# Designing a minibinder against basic phospholipase A2 3

The binder covers a surface formed by two separate stretches of basic phospholipase A2 3 from the krait Bungarus caeruleus. One, near the N-terminus, mixes threonines and an asparagine with a tryptophan. The other, near the C-terminus, presents a hydrophobic patch of isoleucine, methionine and tyrosine side chains. All structures and binding outcomes described here come from computation, with no experimental measurement behind them.

Target sequence: NLQQFKNMIQCAGTRTWTAYINYGCYCGKGGSGTPVDKLDRCCYTHDHCYNQADSIPGCNPNIKTYSYTCTQPNITCTRTADACAKFLCDCDRTAAICFASAPYNINNIMISASNSCQ

Starting binder, 66 residues: MKRIEIEYDNLLKLIIEEKSKNKFRFKAYLRIGGKWKLQIDATVNEEELKEQLEIYEEYVKRKLKQ

The predicted pose of the binder on its target:
């Protein structure tokens, strides 16, 4: 679920989830255009990962609770037969790791409505 | 509770409202086309608020250099 993703972000990296709520073209608000940097590409991939969850019945990324562990900075998704839980946990884990490795560029916050995202 | 408004030269406006202990509503507005347009509206704790303030101070610093 969304709270679990926020916790993963803080497990894998040093910034809180709030750093990513309006960054680039794709972090936070779903958007358009070419991702502007590596961090934005992380968000683009995560957005598309969640879009794929639509093909799994009842698989709402904001609400669906999966099982995982954090041994900082490592995130482990618990093995499960629940296809939705497995898929969403993998989406979130991949994004959290991606965020932690990506440079953070202050010039790219709050640009989603700009020409850079067209 | 307490409400703080910070405005940077028609560039950025931040509104911080303490809702309860360790719970703040944080809003950030950009000046676009002569109007304040809401960019961020989030409920945050003290650590998150401190990080947000650091980010927006750096944002303003860089924008004033452009």
């Amino acid at each position: 679920n969304l709270q679990q993703f926020k916790n993963m972000i803080q497990c894998a990296g040093t910034r809180t989830w709030t750093a990513y709520i309006n960054y680039g073209c794709y972090c936070g608000k779903g958007g358009s255009g070419t991702p502007v940097d590596k961090l934005d590409r992380c968000c683009y991939t995560h957005d598309h990962c969640y879009n794929q969850a639509d093909s799994i019945p009842g698989c709402n990324p904001n609400i669906k609770t999966y099982s995982y562990t954090c041994t900082q900075p490592n995130i482990t998704c618990t093995r499960t037969a629940d296809a939705c839980a497995k898929f969403l946990c993998d989406c979130d884990r991949t994004a959290a790791i991606c965020f932690a490795s990506a440079p953070y560029n202050i010039n790219n916050i709050m640009i989603s409505a700009s020409n850079s995202c067209q | 509770m307490k409400r703080i408004e910070i405005e940077y030269d028609n560039l950025l406006k931040l509104i911080i409202e303490e809702k309860s202990k360790n719970k703040f509503r944080f809003k950030a507005y950009l000046r676009i086309g002569g109007k304040w347009k809401l960019q961020i509206d989030a409920t945050v704790n003290e650590e998150e608020l401190k990080e947000q303030l650091e980010i927006y101070e750096e944002y303003v610093k860089r924008k004033l250099k452009q």

At the start, Glu48, Glu51 and Gln52 on the binder's helix hydrogen-bond to the target segment from Thr16 to Thr18. Further along that helix, Ile55, Tyr56 and Tyr59 cover the target's hydrophobic patch of Tyr104, Ile106, Ile109 and Met110. The binder's fourth strand runs past target Ile21 and Asn22.

Each variant is built from the best design so far, called the reference, and compared with it. All mutations are in the binder.

## 1. Glutamate 51 to proline

Changing glutamate 51 to proline in the helix is predicted to be tolerated. The glutamate lies against target Arg15 and hydrogen-bonds to target Thr16 and Thr18, whereas proline only grazes Thr16. Proline also tends to strain helices, so the even result is surprising. The hydrogen bonds may be worth little, or new contacts, such as binder Val44 with target Trp17, may offset their loss. The starting design remains the reference.

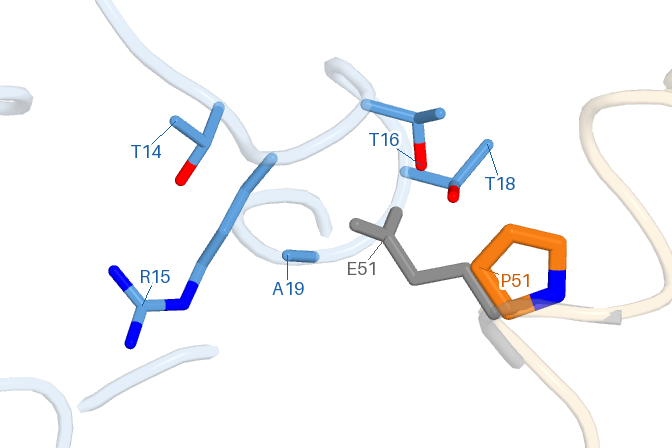
Glutamate 51 (gray) to proline (orange), with target residues including Arg15, Thr16 and Thr18 in blue. In every panel, a dashed line is a polar contact in that particular model; the description keeps to bonds found in a majority of the models.

## 2. Mutations at 39, 51 and 62

This variant combines glutamine 39 to threonine, glutamate 51 to histidine and arginine 62 to glutamate, and it is inferior by the score. On the fourth strand, Thr39 keeps the backbone hydrogen bond to target Asn22 but no longer reaches target Met110. His51 still bonds to target Thr16, though not to Thr18, and Glu62 touches target Ile106 as the arginine does. Binder Tyr59 also loses target Ile106 and Ile109. Poorer coverage of the hydrophobic patch could explain the decline, but no single mutation can be blamed. The variant is dropped.

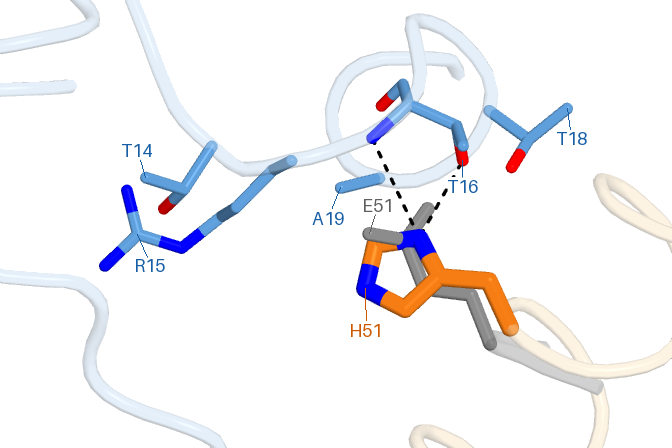
Glutamate 51 to histidine, beside target Arg15, Thr16 and Thr18.

## 3. Arginine 62 to glutamate

On its own, arginine 62 to glutamate is computed to be favorable. Either side chain, late in the helix, rests against target Ile106. Binder Leu12 loses target Met110 and binder Tyr59 loses Ile106, so the contacts do not explain the gain. One plausible reason is charge, since a basic target may disfavor a nearby arginine. Glu62 is carried forward.

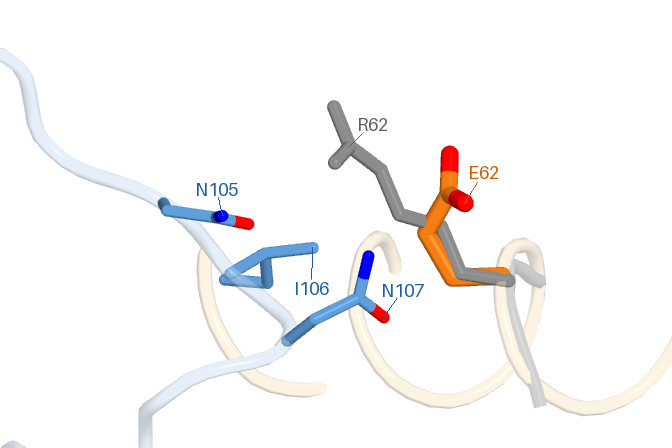
Arginine 62 to glutamate, near target Asn105, Ile106 and Asn107.

## 4. Glutamine 52 to threonine

The helix mutation glutamine 52 to threonine is predicted to be advantageous. Threonine gives up a hydrogen bond to the backbone of target Thr18 but still touches and hydrogen-bonds to that residue. Binder Ala42 and Val44 now meet target Trp17 and binder Leu12 regains target Met110, while binder Glu48 and Glu51 shed some packing. The shorter side chain may let the fourth strand settle against the tryptophan. This variant becomes the reference.

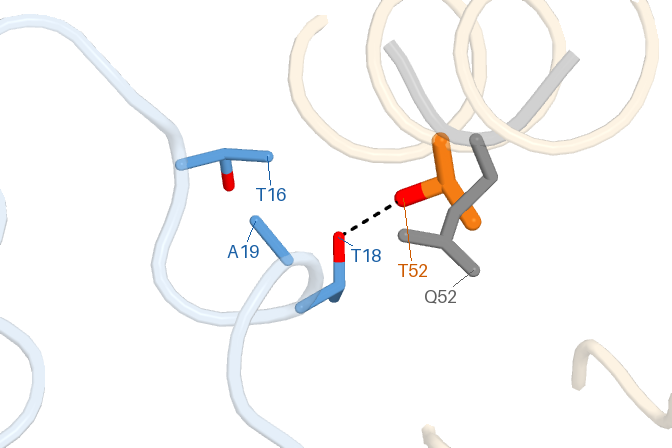
Glutamine 52 to threonine, facing target Thr16, Thr18 and Ala19.

## 5. Isoleucine 4 to valine

Trimming isoleucine 4 to valine leaves the score essentially unchanged. This position on the first strand has no lasting contact with the target in either form. The contact between binder Leu12 and target Met110 disappears again, which suggests that it matters little. Ile4 stays.

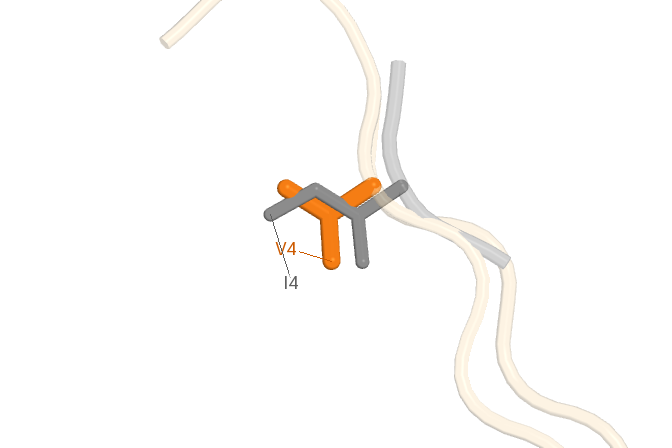
Isoleucine 4 to valine, with no target residue close enough to show.

## 6. Mutations at 28, 42 and 55

Together, alanine 28 to valine, alanine 42 to aspartate and isoleucine 55 to leucine are slightly superior by the score. Val28, on the third strand, reaches target Met110, which the alanine does not. Asp42 keeps the alanine's contact with target Trp17. In the reference, Ile55 touches only target Ala19, while Leu55 also reaches target Tyr104, Ile106 and Ile109.

Leucine branches further from the backbone than isoleucine, which may suit this hydrophobic patch. However, hydrogen bonds also form from binder Glu51 to target Thr16 and from binder Glu62 to target Asn107, and the small gain cannot be assigned to one mutation. All three enter the reference.

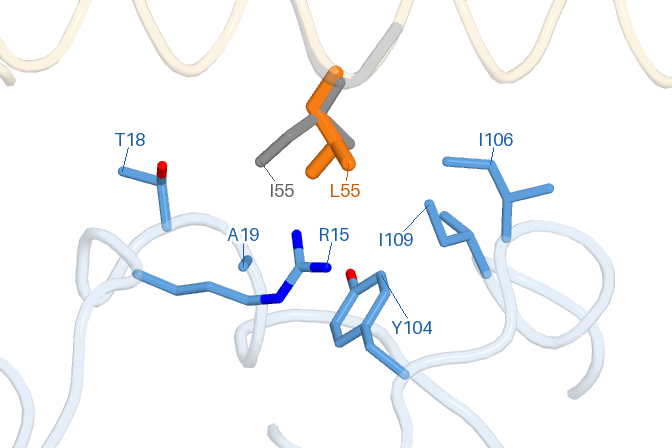
Isoleucine 55 to leucine, among target Ala19, Tyr104, Ile106 and Ile109.

## 7. Mutations at 31, 39 and 51

The combination of arginine 31 to lysine, glutamine 39 to threonine and glutamate 51 to histidine is computed to be unfavorable. Position 31, on the third strand, engages the target in neither form, and Thr39 preserves the contacts with target Asn22 and Met110. His51 leans on target Thr16 without the glutamate's hydrogen bond. Binder Glu48 also parts from Thr16, and binder Glu62 from target Asn107. These losses may outweigh a new contact between binder Ile32 and target Ala113, though the cause is not isolated. The reference stands.

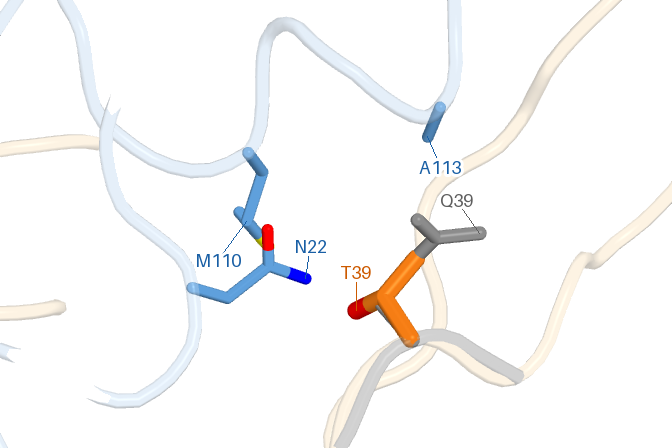
Glutamine 39 to threonine, near target Asn22, Met110 and Ala113.

## 8. Valine 44 to isoleucine

Enlarging valine 44 to isoleucine on the fourth strand is predicted to be damaging. Both residues touch target Trp17, but with isoleucine the hydrogen bonds from binder Gln39 to target Asn22 and from binder Glu51 to target Thr16 vanish. Binder Thr52 also loses its packing against target Thr18. The extra carbon probably fits poorly beside the tryptophan and shifts the neighboring interface. Val44 is retained.

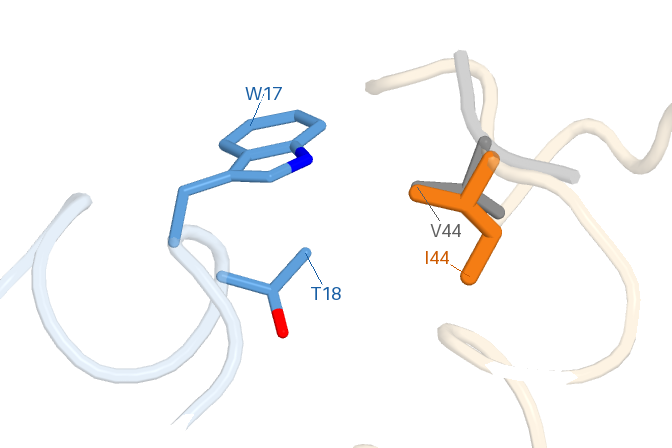
Valine 44 to isoleucine, next to target Trp17 and Thr18.

## 9. Glutamate 62 to valine

Glutamate 62 to valine is computed to be neutral. Valine maintains contact with target Ile106 but loses target Asn107, including the hydrogen bond, and binder Glu48 and Glu51 lose their links to target Thr16. Since an uncharged residue does about as well, the earlier gain here may owe more to removing arginine than to adding a negative charge. The reference keeps Glu62.

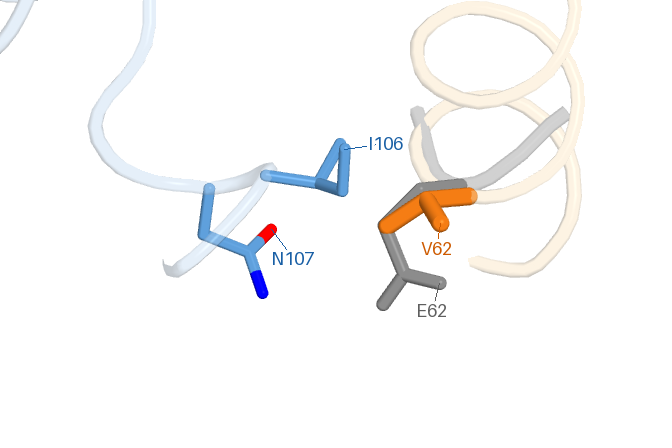
Glutamate 62 to valine, beside target Ile106 and Asn107.

## 10. Glutamine 66 to tyrosine

At the binder's C-terminus, glutamine 66 to tyrosine is predicted to be tolerated. The glutamine hydrogen-bonds to target Asn107, while the tyrosine finds no stable partner on the target. Elsewhere, binder Phe26 gains contact with target Thr18. Chain ends are often mobile, so the lost bond may contribute little. The mutation is not adopted.

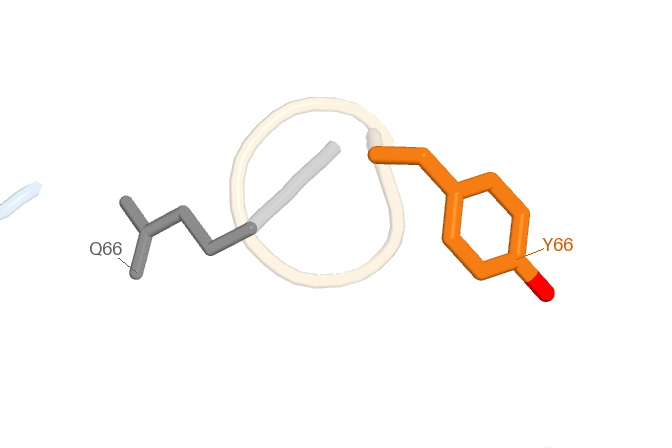
Glutamine 66 to tyrosine, with the old binder overlaid on the new pose and no target residue near enough to draw.

## 11. Glutamine 66 to asparagine

Shortening glutamine 66 to asparagine gives a variant level with the reference by the score. The amide group remains but no longer bonds to target Asn107, and binder Phe26 again meets target Thr18. Similar results from such different replacements suggest that the terminal hydrogen bond is dispensable. Gln66 stays.

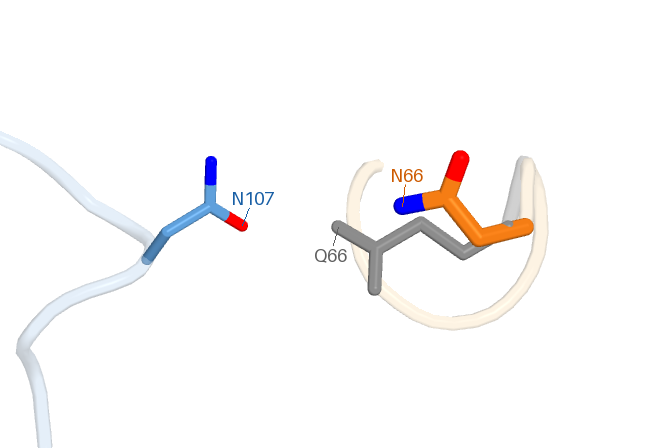
Glutamine 66 to asparagine, near target Asn107.

## 12. Glutamine 39 to tyrosine

With glutamine 39 changed to tyrosine, the design is inferior by the score. Tyrosine keeps the backbone hydrogen bond to target Asn22 and the contact with target Met110, and it adds target Ala113. The contacts therefore do not account for the decline. A rigid, bulky ring may be harder to accommodate here than a flexible glutamine. The variant is set aside.

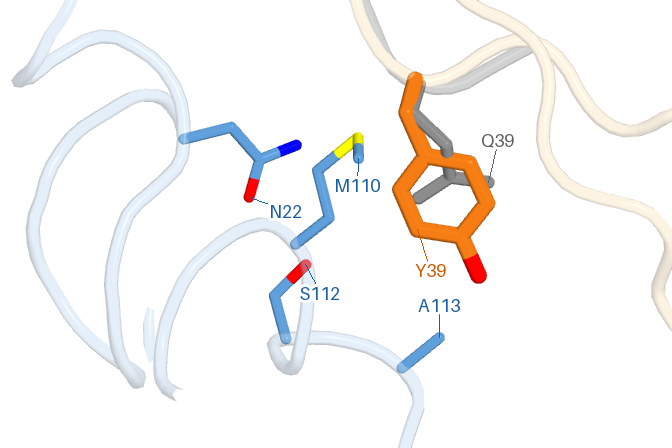
Glutamine 39 to tyrosine, with target Asn22, Met110, Ser112 and Ala113.

## 13. Glutamate 58 to methionine

Mutating glutamate 58 to methionine in the helix makes no clear computed difference. Both side chains lie against target Ile106, and binder Ile32 picks up target Ala113. The glutamate's aliphatic stem may already supply the packing this position can use. The reference is unchanged.

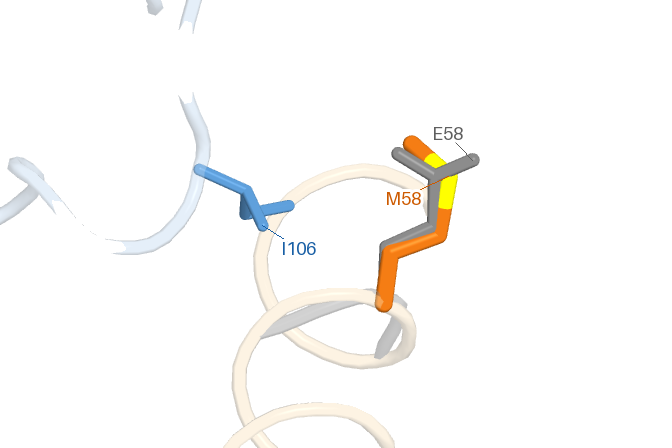
Glutamate 58 to methionine, alongside target Ile106.

## 14. Mutations at 39, 47 and 51

Glutamine 39 to threonine, glutamate 47 to tyrosine and glutamate 51 to histidine are jointly predicted to be tolerated. Thr39 holds its contacts with target Asn22 and Met110, and His51 trades the hydrogen bond to target Thr16 for simple packing. Tyr47, in the helix, also reaches Thr16, whereas Glu47 has no regular target partner. Binder Glu62 loses target Asn107, and binder Ile32 gains target Ala113.

Variant 7 shares the mutations at 39 and 51 but fares worse. Tyr47 may compensate for that pair, or Lys31 may be the liability in variant 7. None of these mutations is carried forward.

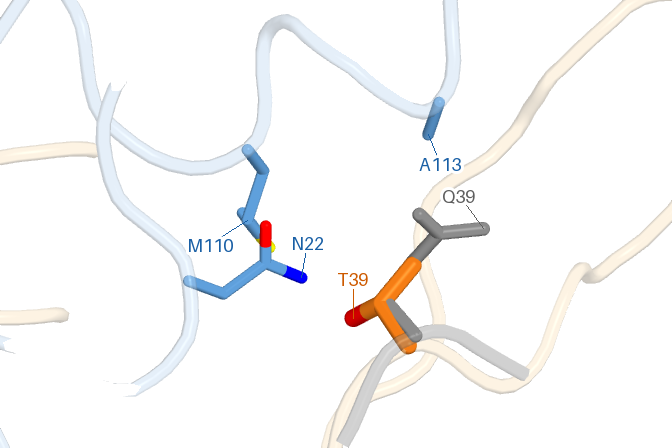
Glutamine 39 to threonine, shown with target Asn22, Met110 and Ala113.

## The resulting design and what the target wants

The best design is variant 6, which is far superior to the start by the score and has a confidently predicted interface. It differs from the start by Val28, Asp42, Thr52, Leu55 and Glu62.

Final sequence: MKRIEIEYDNLLKLIIEEKSKNKFRFKVYLRIGGKWKLQIDDTVNEEELKETLELYEEYVKEKLKQ

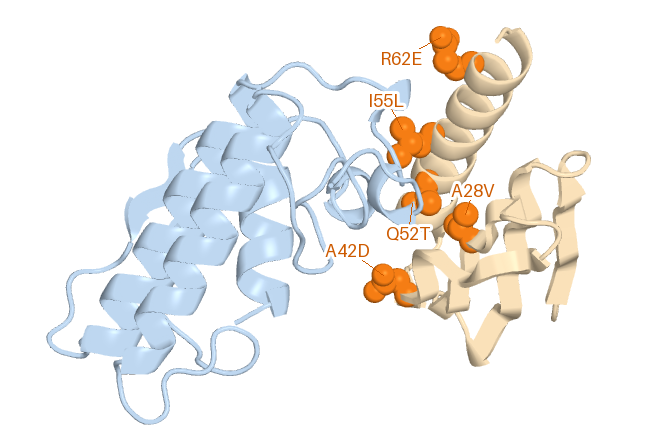
The final complex, with the target in pale blue, the binder in pale orange and side chains that differ from the start as orange spheres.

The predictions favor hydrophobic coverage of target Tyr104, Ile106, Ile109 and Met110. Binder Leu55, Tyr56 and Tyr59 supply it from the helix, with Val28 and Leu30 joining at Met110, although none of these is tested alone. Against target Trp17 and Thr18, compact side chains are favored: valine at binder position 44 and a hydrogen-bonding threonine at 52, with binder Glu48 and Glu51 making polar contacts nearby. Binder Gln39 and Ile40 hold the fourth strand against target Ile21 and Asn22 in the model.

On the binder, the predictions argue against isoleucine at 44, tyrosine at 39 and arginine at 62, where glutamate and valine do about equally well. Pairing Thr39 with His51 brings no computed gain in any combination tried. Positions 4, 58 and 66 accept the replacements tested without predicted benefit.